User: A phenylalanine is the only aromatic residue in this site on LolA, the outer membrane lipoprotein carrier protein from Gemmatimonadota. What suits a nanobody here?

Target: MTNMPRCSARTIAMVAMVAMALPADAPLSAQSVADAEAAYARVVKSWSTTRTLQANFDQTITNPILGRTVASRGVFVQERPNRVSITFTEPAGDRIVGDGKSLWVYLPSSTPGQVLKLPADADGAIVADLLGQLLDAPRRTFTITGGEHQSIDGRSTRRVQLVPKSPSAVPFSKAVLWLDDTASRPVRVQVLDQQGVDRTITLTSWVPDAVLPKDAFTFVTPKGVKVSTKLPGSR

Starting nanobody: EVQLVESGGGLVQPGRSLTLSCAASGFILGHTIVGWYRQAPGKQRELVAAIYGGDTEYADSVKGRFTISRDNAKNSIYLQMNSLRPEDTALYYCAASNLYLGSRQLWGQGTQVTVSS

This is the structural model for those sequences.
Amino acid sequence: MTNMPRCSARTIAMVAMVAMALPADAPLSAQSVADAEAAYARVVKSWSTTRTLQANFDQTITNPILGRTVASRGVFVQERPNRVSITFTEPAGDRIVGDGKSLWVYLPSSTPGQVLKLPADADGAIVADLLGQLLDAPRRTFTITGGEHQSIDGRSTRRVQLVPKSPSAVPFSKAVLWLDDTASRPVRVQVLDQQGVDRTITLTSWVPDAVLPKDAFTFVTPKGVKVSTKLPGSR
Amino acid sequence: EVQLVESGGGLVQPGRSLTLSCAASGFILGHTIVGWYRQAPGKQRELVAAIYGGDTEYADSVKGRFTISRDNAKNSIYLQMNSLRPEDTALYYCAASNLYLGSRQLWGQGTQVTVSS
Repeated sequence: MTNMPRCSARTIAMVAMVAMALPADAPLSAQSVADAEAAYARVVKSWSTTRTLQANFDQTITNPILGRTVASRGVFVQERPNRVSITFTEPAGDRIVGDGKSLWVYLPSSTPGQVLKLPADADGAIVADLLGQLLDAPRRTFTITGGEHQSIDGRSTRRVQLVPKSPSAVPFSKAVLWLDDTASRPVRVQVLDQQGVDRTITLTSWVPDAVLPKDAFTFVTPKGVKVSTKLPGSR
Repeated sequence: EVQLVESGGGLVQPGRSLTLSCAASGFILGHTIVGWYRQAPGKQRELVAAIYGGDTEYADSVKGRFTISRDNAKNSIYLQMNSLRPEDTALYYCAASNLYLGSRQLWGQGTQVTVSS
């Protein structure tokens, strides 16, 4: 529906916009926004009744400082409202765990022999709960636009753009959700921060209300690993 | 409180060297993308050097003269500046962007480097 309007029925070209004036309903952009709002509301409602989640993911992060894309993949596990576990299969061994009290950041692929223990309300914990930032926020937080269809890995999705009404309300300037047209779940999430960092996450599986092991959100410090809670320059 | 604090700036003669340091507090620099930027009077802020993991990137104007490094034990990054020129005169900032945890880029307040004969 993106080229236009276009045109006579069969050989609809892109030029003169004659064509389909006969059904004078709401403009396409108004209908598209309504469709985006409806899709977002449907997924928010489904998320609000979900207790646990298990999802496989592929992630890319493009940071303009380096001009490079860093790719990762793994399993995301969540128990609402405040417990998350990210187990990376690439890079293997990396793990981020929010146990409801602390955020544990264990990245042996780049920082071997150390784990960082942060308060659960540290700024970094916000990104560990990206779904909460996007789906549990008050609806008035965002201006909602988009509404066009897109196929992702064979799934029909509706693209929904979220722009924070206040720059300080969330740690990003824009988010784009690709929401499955029939299942009430996101398929892809893209977040652009105010510094131009692009984080794109494709959720390659989605198992709501998964049965989780009792220790799913327990980080056990490996033998020989130092726990750090203090940083240089802190008072 | 999460912050970056630069130090090591000063007044130096052309051809001499300085080492800038940037200490992070309130977060771990591991897996961050960290860079040095500079802003000369009347010019826009520009990237000087960046580091992520073992990867580095340098502005063309400083390649071969400046070296960025990271000391994870001290949670700090450094910029070794050799063969300084008057055109290197600027306010130097460090910035960090967390790869997995935060979307906000954190900036220091800057340290002045003045290269004058």

Model: Every structure and binding outcome here is computed, with none measured experimentally. That ring is target Phe88, touched by Tyr100 in the binder's CDR3 loop. Numbering runs sequentially along each chain.

User: The first step is Gly102Ala, in CDR3. What happens?

Model: The glycine only grazes target Val127 and Arg199. The variant ties in silico with the start, which remains the baseline. The binder shifts, but alanine merely brushes target Asp123 and Val127, apparently adding little.

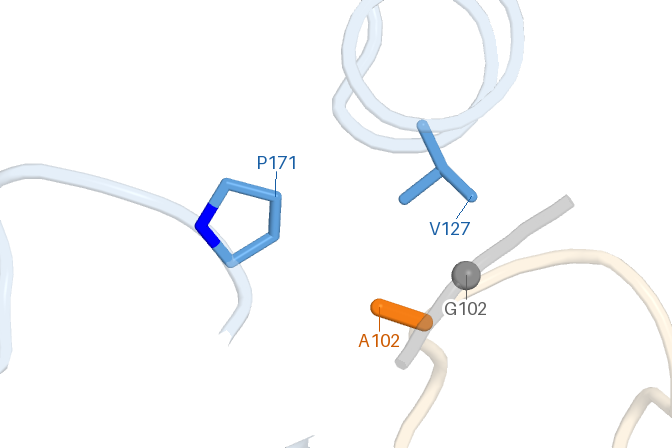
Gly102Ala near target Val127 and Pro171, with the old side chain gray, the new one orange and target residues blue. Dashes in these pictures mark polar contacts in a single prediction; the text goes by what most predictions agree on, which may be fewer bonds.

User: And Tyr100Trp?

Model: The tyrosine nestles among target Ile61, Phe88, Ile96 and Leu107, its backbone hydrogen-bonding to Arg199. Tryptophan underperforms in silico. No reliable pose emerges, so a poor fit of the larger ring is only a guess.

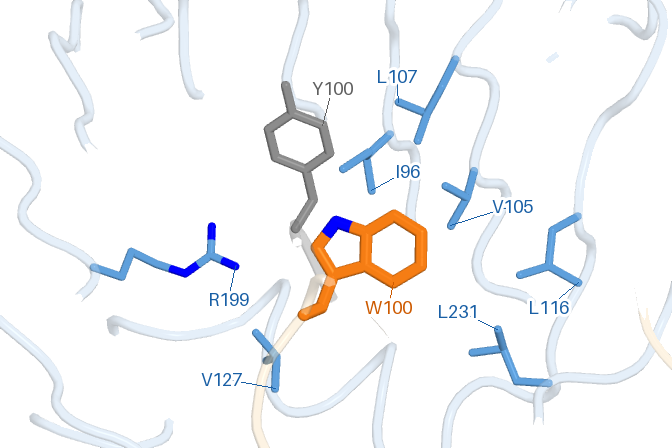
Tyr100Trp with target Ile96, Val105 and Leu107.

User: What about Gly30Tyr/Tyr52Trp?

Model: In CDR1, Gly30 skims target Leu107 and Thr111, while CDR2's Tyr52 rests on target Leu66 and Val70. The pair underperforms in silico. Its placement is uncertain, and neither replacement can be blamed individually.

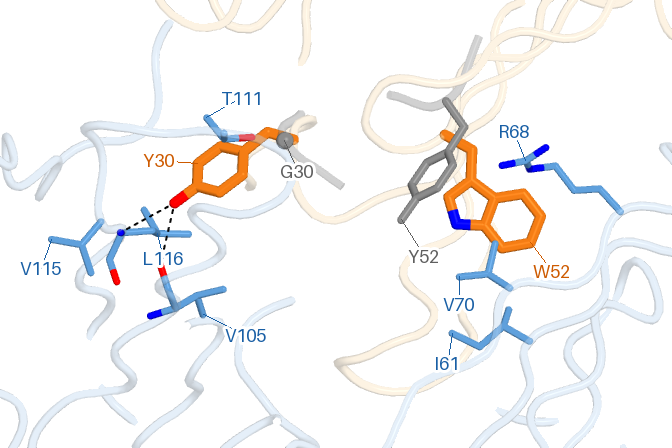
Gly30Tyr/Tyr52Trp with target Arg68, Val70 and Thr111.

User: How does His31Phe/Tyr100Pro fare?

Model: CDR1's His31 touches target Leu107, part of the hydrophobic cluster around binder Tyr100. The result is level in silico, so the baseline stays. In a shifted pose, proline keeps only target Leu107 and the Arg199 bond, while phenylalanine spreads across a patch including target Val105, Leu107 and Leu116. A gain may be offsetting a loss.

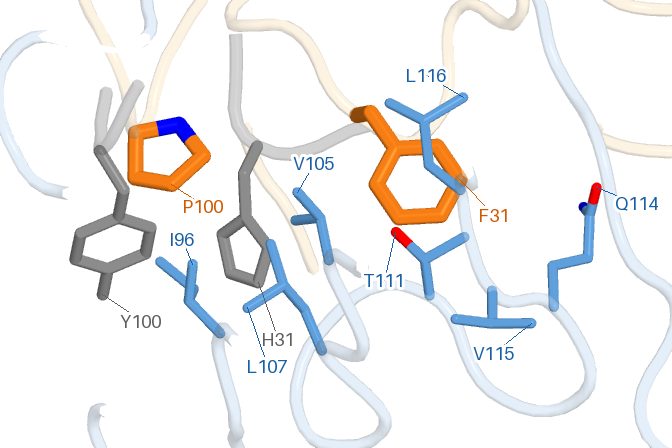
His31Phe/Tyr100Pro with target Ile96, Val105, Leu107 and Leu116.

User: What does Asp55Ser do?

Model: This CDR2 aspartate forms a salt bridge with target Arg68. Serine outperforms it in silico by a wide margin and enters the baseline. It has no stable contact itself, but the binder moves: its Gly26 and Ile28 reach target Pro232 and its His31 meets target Val105, while its Ile33 and Tyr52 shed contacts. Removing the charge may permit a better overall seating.

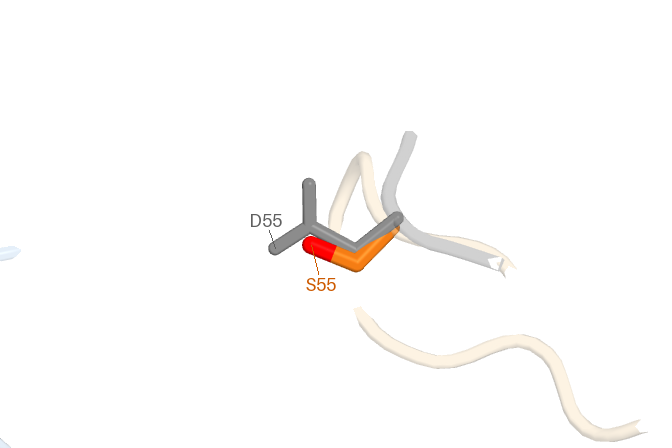
Asp55Ser, with the old binder overlaid on the new pose and no target residue near enough to draw.

User: And Gly54Ala/Ala95Leu?

Model: Gly54 in CDR2 brushes target Ser109, and Ala95 in CDR3 has no lasting partner. Together the replacements outperform the baseline in silico, and both carry forward. Ala54 makes no persistent contact, whereas Leu95 reaches target Ile65 and Leu66, and binder Ile28 moves onto target Thr111, Gln114 and Ser228. Added hydrophobic packing plausibly helps, though leucine's share is not isolated.

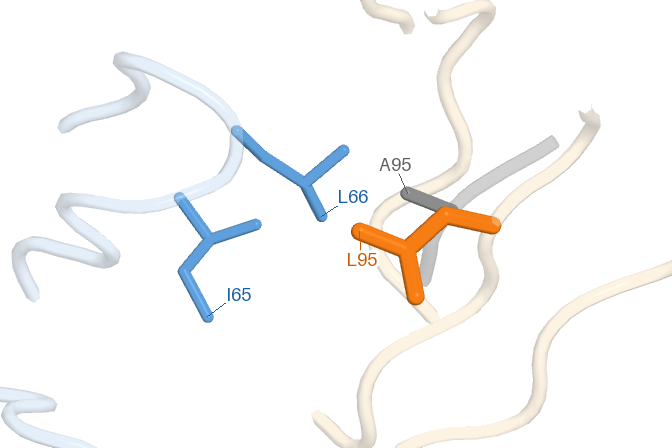
Ala95Leu with target Ile65 and Leu66.

User: What comes of Glu57Asp/Tyr100Arg?

Model: CDR2's Glu57 pairs with target Arg68, and Tyr100 occupies its hydrophobic cluster. This step underperforms in silico. The pose shifts, with aspartate retaining the salt bridge. Arginine gains one with target Asp94 but leaves Ile61 and Ile96, perhaps a poor exchange for nonpolar packing.

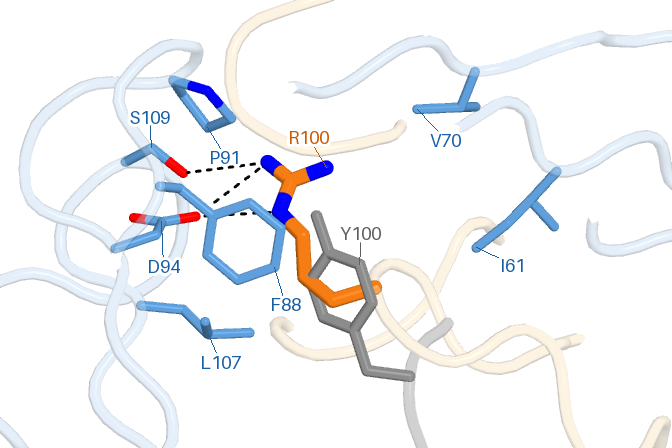
Tyr100Arg with target Phe88, Pro91, Asp94 and Leu107.

User: How about Ser55Met/Leu95Phe?

Model: Ser55 now grazes target Arg68, and Leu95 lies against target Ile65 and Leu66. In silico, the variant underperforms heavily. Methionine contacts target Arg68 and Val70, phenylalanine keeps only Ile65, and hydrogen bonds to target Ser110 and Asn63 disappear elsewhere. Extra bulk at either position may disturb the fit.

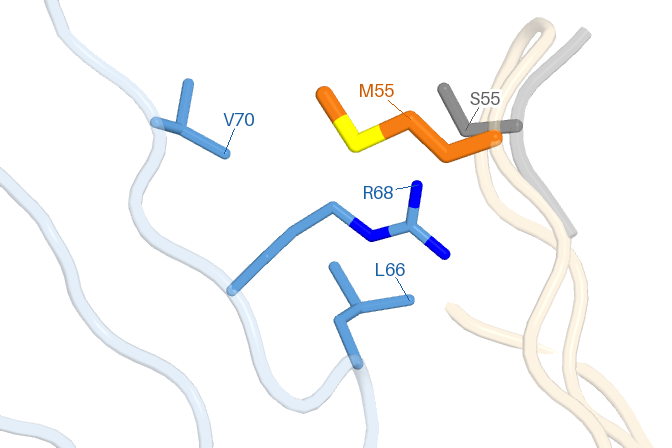
Ser55Met with target Leu66, Arg68 and Val70, the old binder overlaid on the new pose.

User: And Gly53Ile/Tyr100Ile?

Model: CDR2's Gly53 lightly touches target Ser110, while Tyr100 sits against target Phe88 and its neighbors. The combination greatly underperforms in silico. Without a dependable pose, contacts cannot explain why.

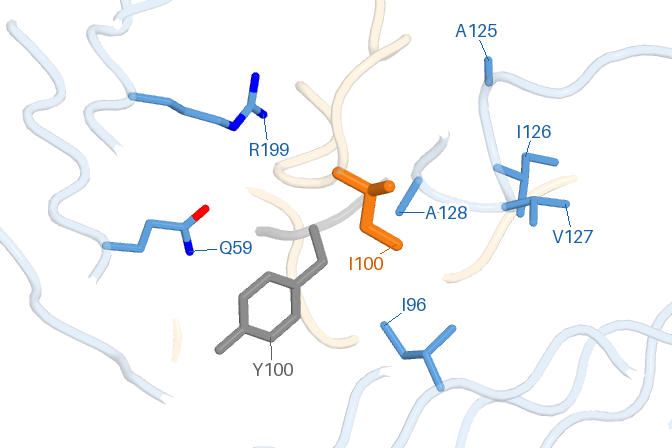
Tyr100Ile with target Gln59, Ile96, Val127 and Arg199.

User: What happens with Tyr52His/Ser97Arg?

Model: Tyr52 leans on target Val70 and Ser110, and CDR3's Ser97 hydrogen-bonds to target Asn63. This design underperforms sharply in silico. Histidine finds no steady partner, and arginine lies against target Gln195 instead. Losing the ring's packing, the hydrogen bond or both probably contributes.

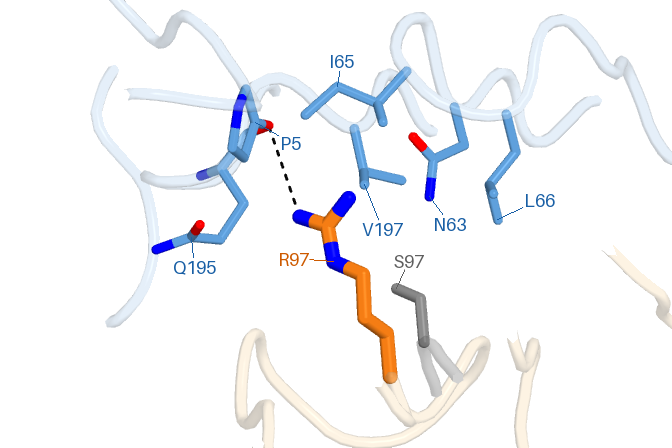
Ser97Arg with target Asn63, Ile65 and Gln195.

User: What about Tyr100Arg/Gly102Asp?

Model: Tyr100 fills its usual cluster, and Gly102 skims target Val127 and Asp193. The pair underperforms in silico by a large margin. Arginine again bridges to target Asp94, now losing Leu107 as well as Ile61 and Ile96. Aspartate hardly touches anything, and binder Arg104 loses its salt bridge to target Asp123. An acid may be unwelcome near the target's aspartates.

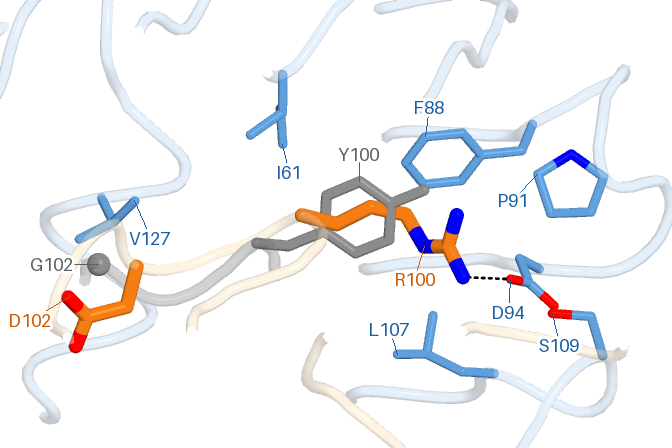
Tyr100Arg/Gly102Asp with target Phe88, Asp94 and Val127.

User: And Phe27Tyr/Leu99Tyr?

Model: CDR1's Phe27 contacts target Leu231 and Pro232, and CDR3's Leu99 contacts target Ile61 and Val70. In silico this step strongly underperforms. No trustworthy pose results, though either nonpolar patch might resist a larger, more polar side chain.

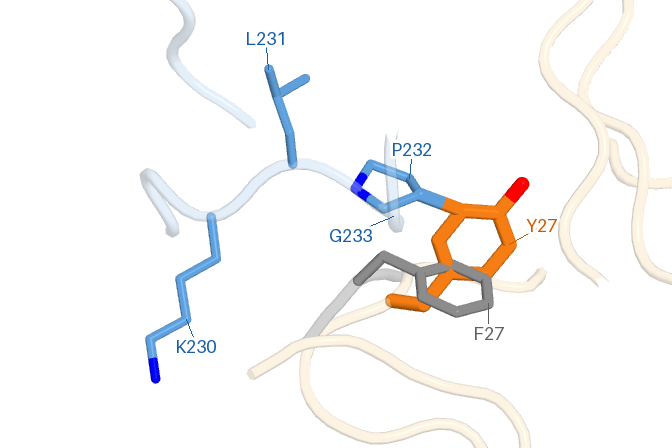
Phe27Tyr with target Leu231 and Pro232.

User: How does Ser55Gln compare?

Model: Serine only brushes target Arg68. Glutamine roughly matches it in silico and is not kept. It just grazes target Arg68, Thr69 and Val70, suggesting that either neutral polar residue serves here.

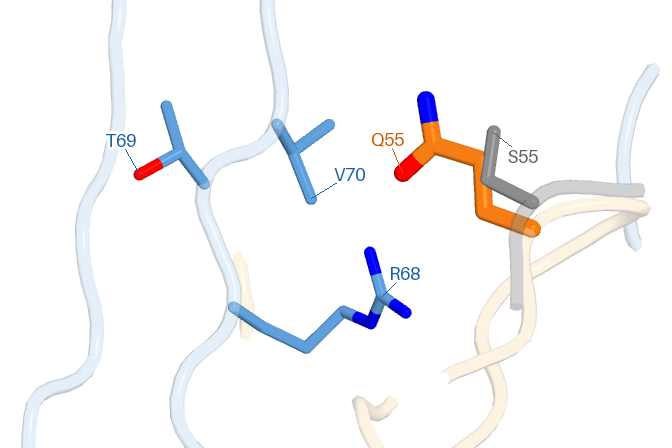
Ser55Gln with target Arg68, Thr69 and Val70.

User: What does Gln105Leu do?

Model: This CDR3 glutamine sits loosely by target Ile65 and Gln195. Leucine underperforms in silico. It packs against both and makes a backbone hydrogen bond to Gln195, but binder Leu95, Ser103 and Arg104 lose contacts, including the salt bridge to target Asp123. Those losses may outweigh the local gain.

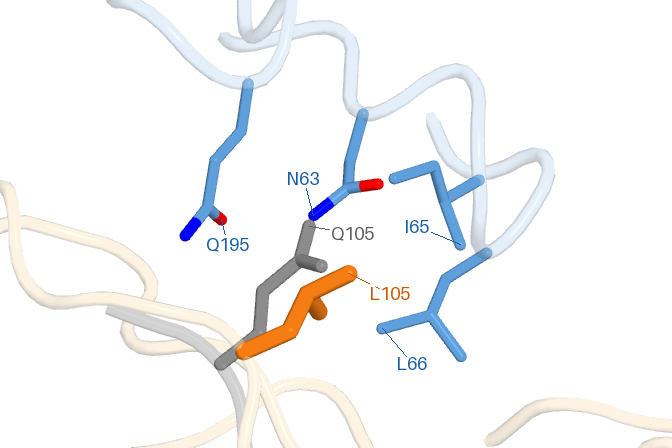
Gln105Leu with target Ile65 and Gln195.

User: And Gly102Arg/Gln105Thr?

Model: Both old residues make only glancing contact, glycine with target Val127 and Asp193, glutamine with target Ile65 and Gln195. The pair outperforms the baseline in silico and is kept. Arginine lies against target Asp123 and Gly124, threonine hydrogen-bonds to target Gln195, and binder Ser55 bonds to target Arg68. Positive charge near an acid and a short polar partner both seem suitable, but their effects cannot be separated.

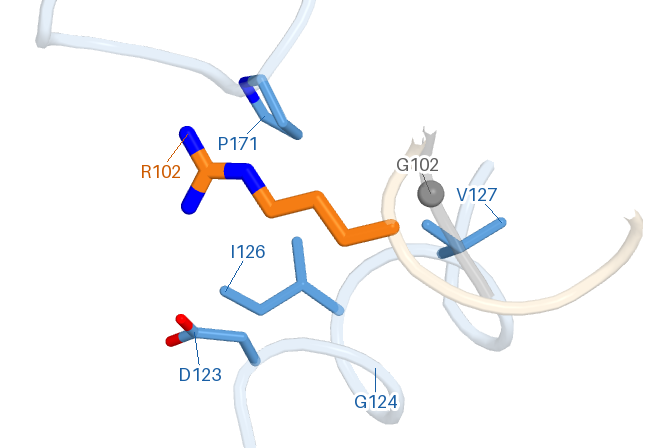
Gly102Arg with target Asp123, Gly124 and Val127.

User: Which design is best overall?

Model: The one carrying Gly54Ala/Asp55Ser/Ala95Leu/Gly102Arg/Gln105Thr, which far outperforms the start in silico and has a confidently predicted interface.

Its sequence: EVQLVESGGGLVQPGRSLTLSCAASGFILGHTIVGWYRQAPGKQRELVAAIYGASTEYADSVKGRFTISRDNAKNSIYLQMNSLRPEDTALYYCLASNLYLRSRTLWGQGTQVTVSS

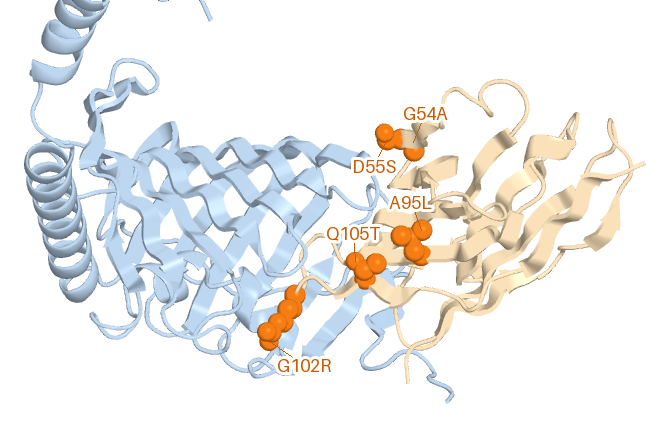
The whole final complex, with the target pale blue, the binder pale orange and side chains differing from the start as orange spheres.

User: So what does this target want?

Model: The predictions favor a hydrophobic CDR3 center: Tyr100 against target Phe88 and its neighbors, Leu99 on Ile61 and Val70, Leu101 on Val105, and Leu95 on Leu66. Binder Phe27 and Tyr52 add aromatic packing.

Around these they favor polar partners, with binder Ser97 at target Asn63, Thr105 at Gln195, and Arg102 and Arg104 by Asp123. Near target Arg68, binder Glu57 supplies the salt bridge, while position 55 does best neutral and polar.

They disfavor aspartate at 55, tryptophan at 100 and leucine at 105. Paired replacements also caution, less directly, against arginine or isoleucine at 100, aspartate at 102 and bulkier residues at 95, 97 and 99. A new contact seems worthwhile only if it costs the rest of the interface less than it adds.